Reading an antibody interface with SpoVG

The target is the bacterial putative septation protein SpoVG: MEVTEVKVFPVQEDRLKAYVTITFDHCFVVRDLKVISGNNGLFVAMPSKKRKDGTYRDMAHPLNNETRQMIESKVLEEYQKEIQKKL

The starting binder is an antibody Fv: VH: EVQLVQSGAEVKKPGSSVKVSCKASGGTLKFFIVSWVRQAPGQGLEWMGAILPILGTANYAQKFQGRVTITADESTSTAYMELSSLRSEDTAVYYCARGGYGPQGPTYWGQGTLVTVSS VL: NFMLTQPHSVSESPGKTVTISCTRSSGNIGDNNVQWYQQRPGSAPTTVIYENSKRASGVPDRFSGSIDSSSNSASLTISGLKTEDEADYYCQSHDSSTKSKIFGGGTKLTVL

Here is the predicted structure of the unmutated complex.
Amino acid sequence: MEVTEVKVFPVQEDRLKAYVTITFDHCFVVRDLKVISGNNGLFVAMPSKKRKDGTYRDMAHPLNNETRQMIESKVLEEYQKEIQKKL
Amino acid sequence: EVQLVQSGAEVKKPGSSVKVSCKASGGTLKFFIVSWVRQAPGQGLEWMGAILPILGTANYAQKFQGRVTITADESTSTAYMELSSLRSEDTAVYYCARGGYGPQGPTYWGQGTLVTVSS
Amino acid sequence: NFMLTQPHSVSESPGKTVTISCTRSSGNIGDNNVQWYQQRPGSAPTTVIYENSKRASGVPDRFSGSIDSSSNSASLTISGLKTEDEADYYCQSHDSSTKSKIFGGGTKLTVL
């Protein structure tokens, strides 16, 4: 499974930096990922839904750390390219 | 896992500057906040400042504002801390520290760099 | 910035349990996650607890972390003390208003 496209939509907020859409193997899209500025730096939040009890449930997520890191790397590299266009 | 390797020990005269490097291997610094923390002999840990390399934004503790400069070179996965106008009380071990994956993953520490300021 | 206050030293016998406190001076301990670092003599710090209560990789389950909003503090608890636990321990939090890392003063743990 390969990330074949990443679209990044930057926003002007302190913690939320961008909305992200990714495409796998040219044939499967996941929307509403986010680039977040946290205390350890930038990370990628999976699309999630707030439950009635106030907790969040991921709508899509990697099943292992290797896949999570691959997705984060691809998204954050594309985020960097996108913000450099605006400079 | 990422390893942070710092430059070697230095002996400096008062009034001079020192620049300590921190190179990542097995990982990157680019997306992570990299902090510089010092420890004087027999004392606790003191945060000096940090950088988020992808944004190029550095932030400094008020005590060091004006004397410390923190930079990063993305191409070499290396962060730097430069401290100017050195005094004897700046004698300390200087550590770099990088945040982990995710929102609050564990911190990774460099081995430390002893800087001795002798008059 | 707020301060984090730790006891200067604690001691306890092998096999026993020790708790090291970390009290936040202003604001709420729950506003930002608390980390705990272990530093053996002559060595760099290493992470033992992050996100208030999560153990870093390779840290034994006899290390545990917690926070208590009523006393505005964090705690590191080490059960089944071993002589290799003898070290300095630092708590650390984040001040969001200044984007600064705040360290406690450190606690020397002696295992007698």

The site centers on the target's G38 to G41 loop and the strand residues L42 and F43, with a helical surface alongside that includes Q69, L76, E77, Y79 and Q80. Binder residues carry H: for the heavy chain or L: for the light, target residues have no prefix, and numbering is sequential along each chain. All structures and outcomes here are computed predictions, untested at the bench. Each mutant is built on and compared with the baseline, the best design up to that point.

Q: In CDR-L3, L:H94 lies against N39 and hydrogen-bonds to it. Does L:H94Q make the complex less stable?

A: No, predicted stability is about the same, and the baseline stays. Glutamine only grazes N39, which suggests that the histidine's hydrogen bond contributes little.

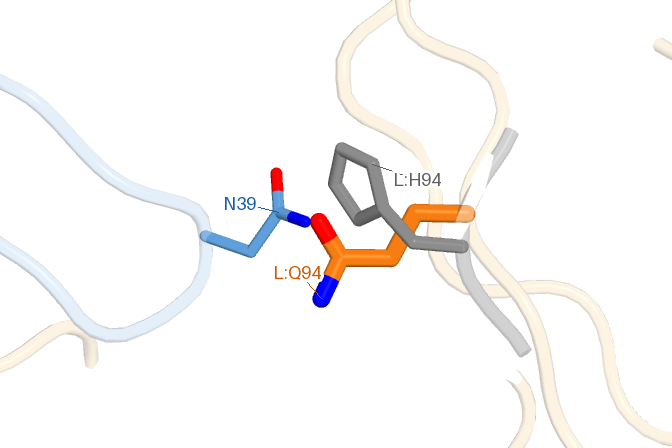
L:H94Q beside N39, with the old side chain in gray, the new one in orange and the target in blue. Only one of the repeated predictions is pictured each time, with dashes for its possible hydrogen bonds; the text counts only contacts that most of the models share.

Q: H:I33 in CDR-H1 rests on N40 and G41 and shares a backbone hydrogen bond with N40, which H:G100 in CDR-H3 just brushes. Does H:I33Q+H:G100Y hurt or help binding?

A: It hurts predicted binding badly. The model cannot place the binder reliably, so no contacts explain the loss. A tyrosine may not fit where glycine sits, but either substitution could be responsible.

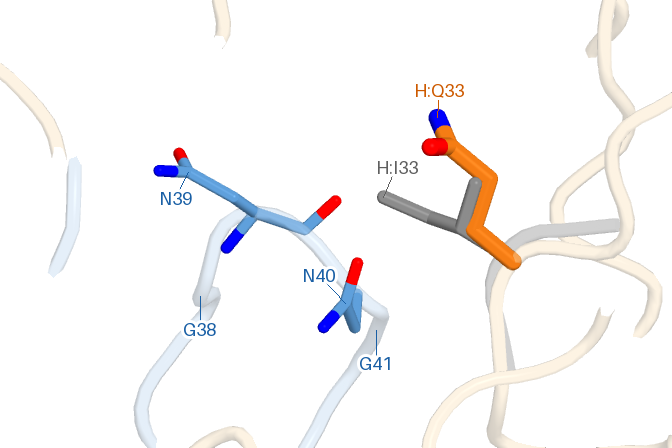
H:I33Q with target residues G38 to G41.

Q: In CDR-H3, H:G99 skims N40, and the backbone of H:G105 hydrogen-bonds to it. Does H:G99K+H:G105S weaken the interaction?

A: Yes, the modelled interaction weakens, and the bound arrangement becomes uncertain. Possibly a lysine charge is hard to accommodate here, or serine disturbs a backbone shape that glycine allows.

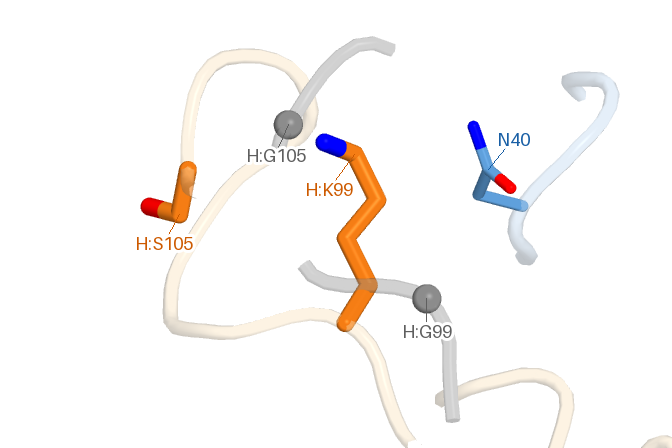
H:G99K+H:G105S around N40.

Q: H:G100 lightly touches N40, while L:H94 hydrogen-bonds to N39. Does H:G100Q+L:H94L make the association less stable?

A: Yes, it is predicted to be far less stable, with no dependable structure. Since the histidine has already been replaced at little cost, suspicion falls on losing the glycine, though leucine beside polar N39 may contribute.

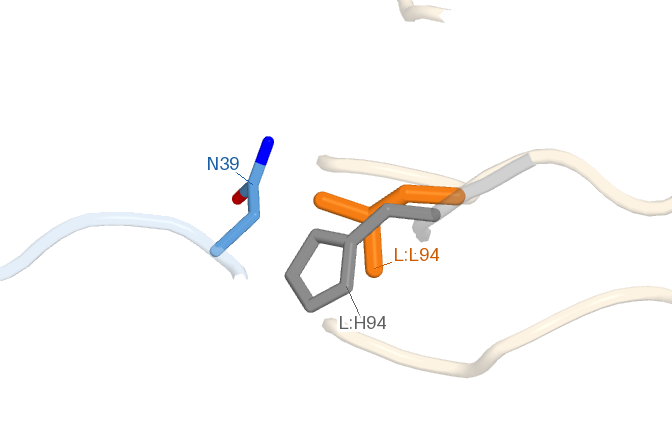
L:H94L next to N39.

Q: H:F32 makes glancing contact with N40 and G41, as H:G100 does with N40. Would you say H:F32Y+H:G100L hurts or helps?

A: It hurts computed binding severely, and the binder's position is unresolved. Aromatic, polar and aliphatic replacements of H:G100 have now all accompanied large losses. Glycine's size or flexibility probably matters, although each came with another substitution.

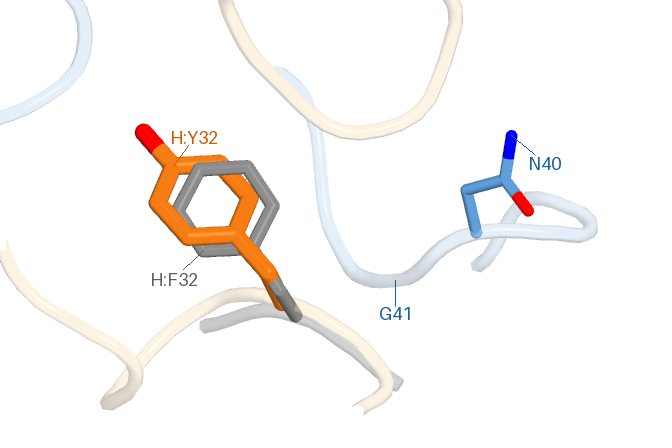
H:F32Y near N40 and G41.

Q: H:F31 pairs its backbone with that of L42 and lays its ring on L76 and E77. Does H:F31S weaken the interaction?

A: No, the predicted interaction is essentially unaffected, and the baseline is kept. Serine preserves the backbone bond but gives up the packing. H:K30 loses its salt bridge to E77 and its packing on Q80, while H:I54 trades Y79 for L76 and gains a backbone hydrogen bond to Q80. These shifts may offset one another.

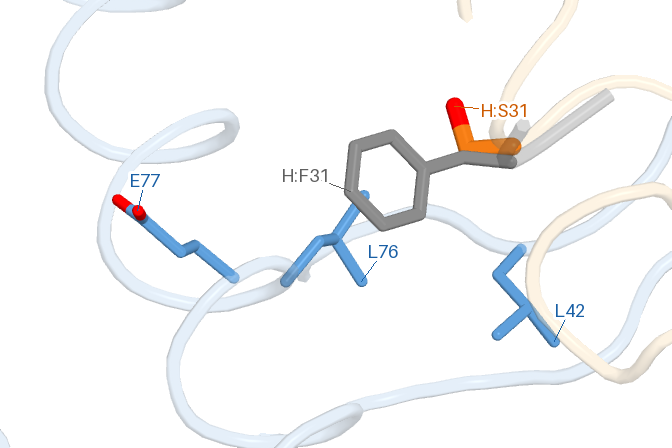
H:F31S with L42, L76 and E77.

Q: H:F31 and H:I33 make backbone hydrogen bonds to L42 and N40, respectively. Does H:F31Y+H:I33E destabilize the complex?

A: Yes, modelled stability falls sharply, leaving no trustworthy geometry. Burying glutamate's charge against an uncharged loop could be costly, as could tyrosine's added hydroxyl against the helix.

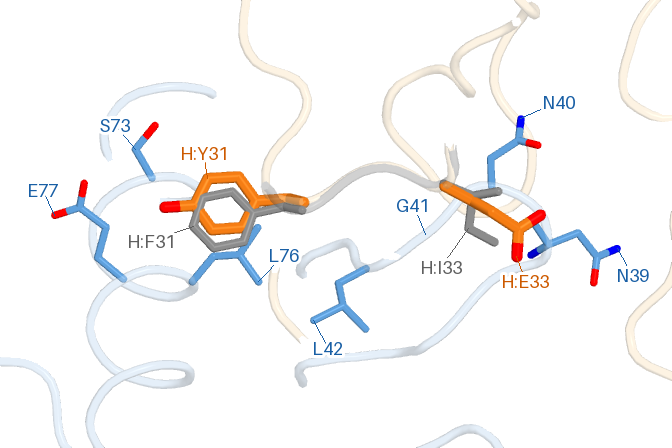
H:F31Y+H:I33E with N40, G41, L42, L76 and E77.

Q: H:Y101 leans on Q69, and L:N32 in CDR-L1 only just reaches N39. Does H:Y101H+L:N32Y hurt or help binding?

A: Neither, by prediction, so neither substitution is kept. Histidine stays on Q69 and adds a hydrogen bond to E72, while L:Y32 remains marginal. An exposed hydrogen bond may gain little because it replaces bonds to water.

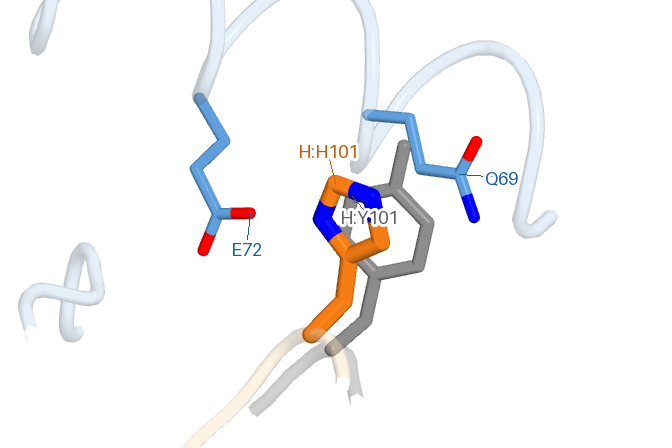
H:Y101H beside Q69 and E72.

Q: H:P103 sits against F43. Does H:P103Y loosen the interaction?

A: No, the computed interaction hardly changes, and proline stays. Tyrosine also rests on F43, so the larger ring apparently finds nothing more to grip.

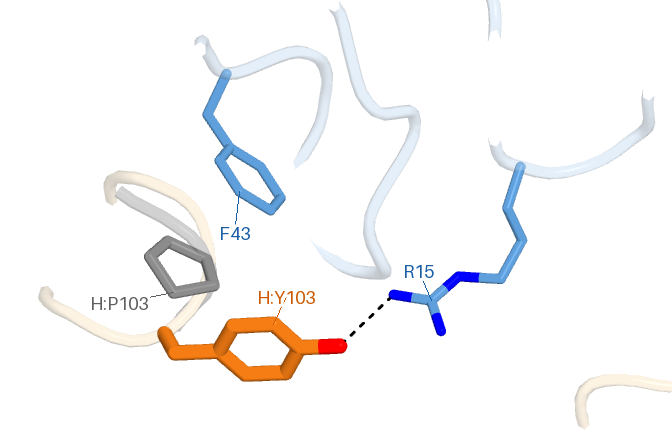
H:P103Y with R15 and F43.

Q: The ring of H:F31 covers L76 and E77, and the H:G105 backbone bonds to N40. Does H:F31Y+H:G105I make the association less stable?

A: Yes, it is expected to be less stable, and the contacts cannot be read reliably. Branched isoleucine may strain CDR-H3, but its effect cannot be separated from the tyrosine's.

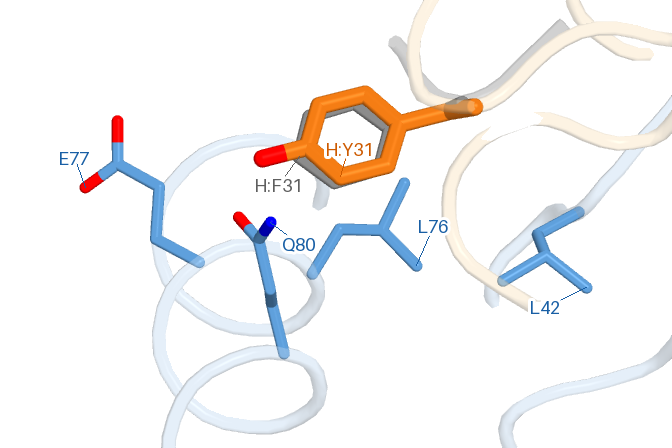
H:F31Y with L42, L76, E77 and Q80.

Q: H:I33 lies on N40 and G41, and H:I54 in CDR-H2 touches L42, Y79 and Q80. Would you say H:I33T+H:I54L hurts or helps?

A: It helps predicted binding, and this mutant becomes the baseline. Threonine keeps the N40 contacts and adds a hydrogen bond to the G41 backbone. Leucine exchanges L42 for I83 while staying on Y79 and Q80. Nearby, Q80 gains contact with H:F31 and loses its hydrogen bond to framework residue H:E74. A small hydroxyl plausibly suits the loop's backbone, and leucine the helix's hydrophobic face, but neither can claim the gain alone.

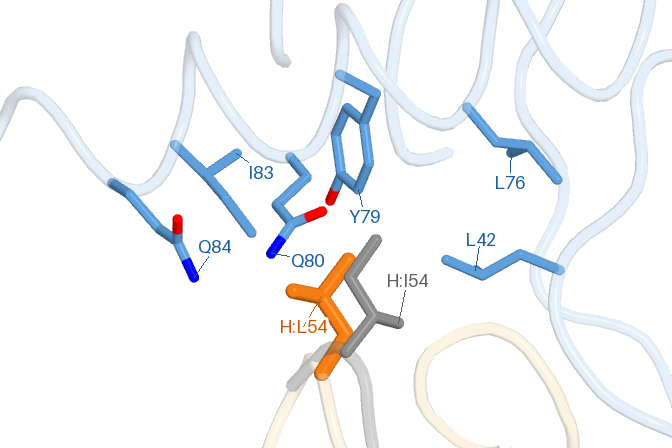
H:I54L among L42, Y79, Q80 and I83.

Q: H:T33 now hydrogen-bonds to N40 and G41, while H:G99 scarcely meets N40. Does H:T33G+H:G99H weaken the interaction?

A: No, the modelled interaction tightens, and both substitutions enter the baseline. H:G33 retains only the backbone bond to N40, and histidine now presses against that residue. CDR-H3 rearranges: H:Y101 moves from Q69 to F43, H:P103 leaves F43, and H:G102 loses a backbone bond to E72. H:F31 also gains packing with L42, and H:E74 bonds to Q84. The histidine may fill space beside N40 that glycine leaves empty.

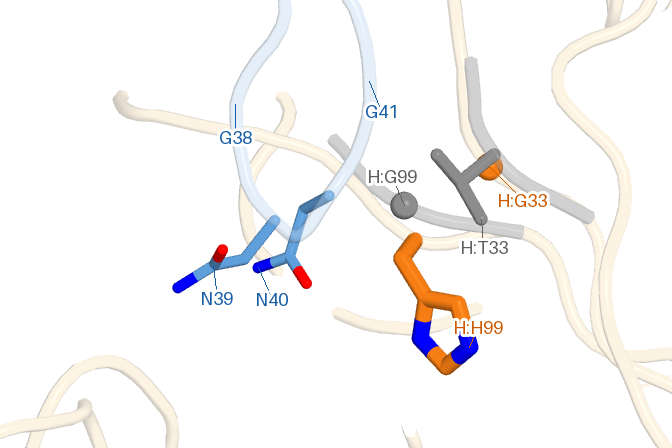
H:T33G+H:G99H along target residues G38 to G41.

Q: H:G33 holds N40 through its backbone alone. Does H:G33T make the complex less stable?

A: No, it is predicted to become more stable, giving a new baseline. Threonine keeps that bond, packs against N40 and hydrogen-bonds to the backbones of N39 and G41, which likely outweighs a lost contact between H:L55 and K17. This mutant also differs from the H:I33T+H:I54L design only by H:G99H, so the histidine earns credit of its own.

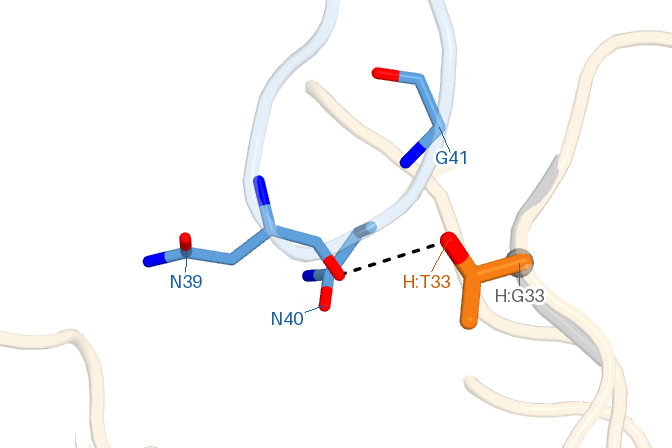
H:G33T with N39, N40 and G41.

Q: H:F31 contacts L42, L76 and E77. H:Y101 now lies across G38, N40, G41 and F43, bonding to the backbones of N39 and N40. Does H:F31Y+H:Y101W hurt or help binding?

A: It greatly hurts predicted binding, and no clear arrangement emerges. Tryptophan is bulkier and lacks tyrosine's hydroxyl, so it may not suit the loop. However, every mutant carrying H:F31Y has also lost ground.

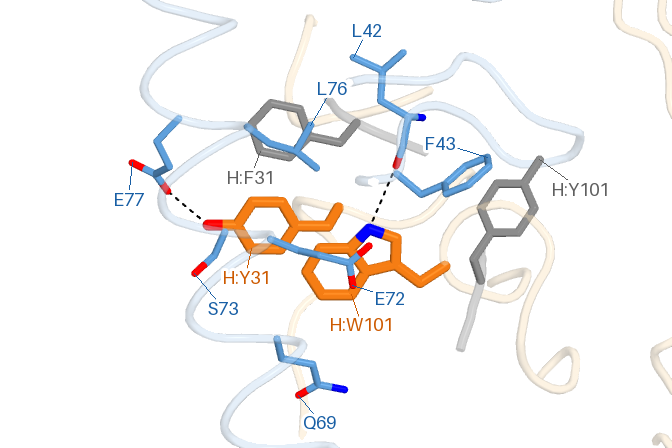
H:F31Y+H:Y101W with L42, F43, Q69, L76 and E77.

Q: H:P103 now rests on N65 and Q69, and L:H94 still hydrogen-bonds to N39. Does H:P103G+L:H94F weaken the interaction?

A: Yes, the computed interaction is much weaker. Glycine makes no lasting contact, and phenylalanine touches N39 without a hydrogen bond. H:T33 loses its bond to the N39 backbone, and H:Y101 its bonds to N39 and N40. Proline's rigidity, histidine's polarity or both may support this network.

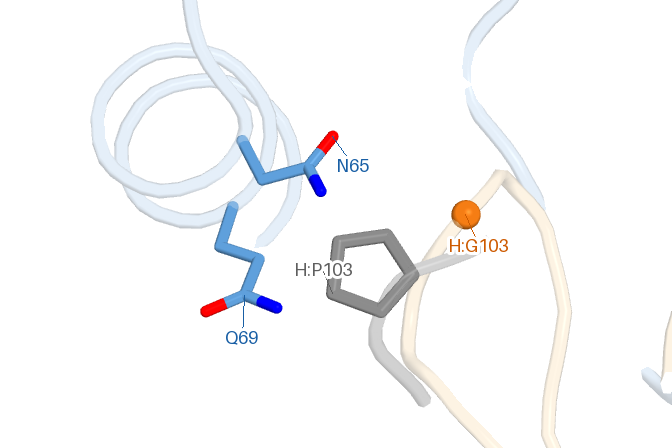
H:P103G beside N65 and Q69.

Q: H:K30 lies along Q80 and hydrogen-bonds to it, while L:S96 grazes N39. Does H:K30F+L:S96K destabilize the association?

A: Yes, predicted stability drops. Phenylalanine hardly reaches Q80, the new lysine sits near positively charged R15, and L:K99 loses its salt bridge to D14. Repulsion and lost polar contacts probably outweigh new packing of H:F31 on Q80 and H:L52 on G41.

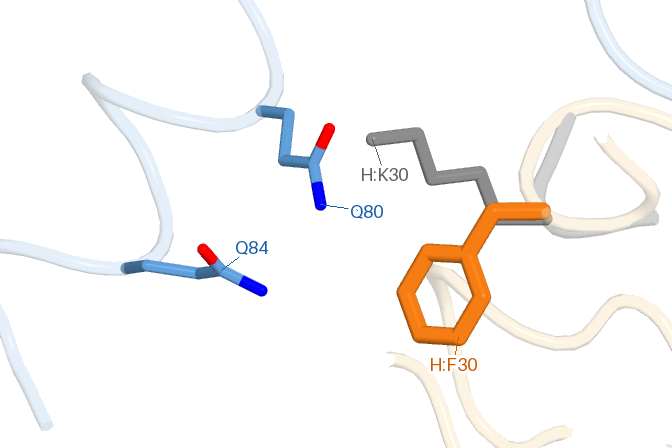
H:K30F near Q80 and Q84.

Q: H:Y101 spans the target loop and F43, and H:P103 meets N65 and Q69. Would you say H:Y101N+H:P103N hurts or helps?

A: It hurts modelled binding by a wide margin. H:N101 shifts to Q69, while H:N103 touches F43 and hydrogen-bonds to N40. H:T33 and H:H99 gain bonds to the N40 backbone, but the backbone pairings of H:F31 with L42 and H:T33 with N40 break, as does the threonine's bond to N39. The new bonds seem a poor exchange for that pairing and the aromatic cover.

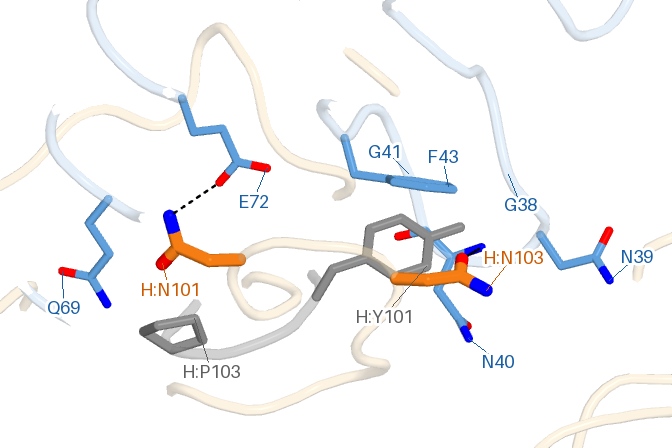
H:Y101N+H:P103N with G38 to G41, F43 and Q69.

The best design overall carries H:I33T+H:I54L+H:G99H and is predicted to bind far better than the start: VH: EVQLVQSGAEVKKPGSSVKVSCKASGGTLKFFTVSWVRQAPGQGLEWMGAILPLLGTANYAQKFQGRVTITADESTSTAYMELSSLRSEDTAVYYCARHGYGPQGPTYWGQGTLVTVSS VL: NFMLTQPHSVSESPGKTVTISCTRSSGNIGDNNVQWYQQRPGSAPTTVIYENSKRASGVPDRFSGSIDSSSNSASLTISGLKTEDEADYYCQSHDSSTKSKIFGGGTKLTVL

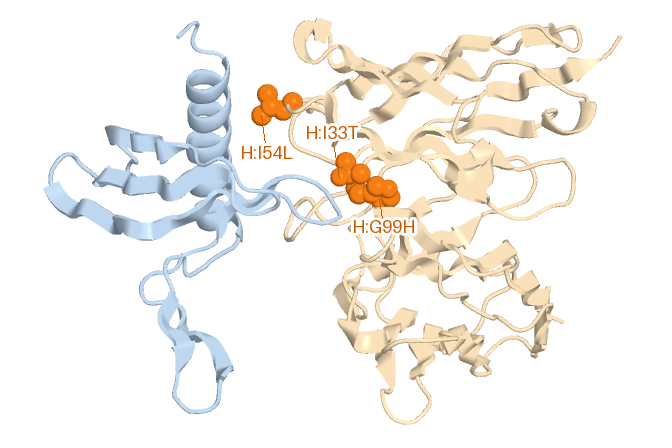
The final complex, with the target pale blue, the binder pale orange and side chains that differ from the start as orange spheres.

The predictions favor a binder that surrounds N39 and N40 while pairing its CDR-H1 backbone with N40 and L42. That means a small hydroxyl side chain at H:T33 and a histidine ring at H:H99, the best-supported choices. Evidence from paired substitutions also favors tyrosine at H:Y101 and proline at H:P103 once that histidine is present, although both positions tolerate a change in the starting design. On the helix, the favored design places hydrophobic H:L54 against Y79 and I83 and polar H:K30 against Q80. H:F31 and L:H94 appear less demanding, accepting serine and glutamine, respectively, in the starting design.

The predictions lean against replacing the glycines H:G100 and H:G105, and against glutamine or glutamate in place of H:T33, lysine in place of H:H99, tyrosine in place of H:F31, hydrophobic replacements for L:H94 and positive charge near the target's R15. Each of these cautions rests on double mutants, so the individual costs remain uncertain.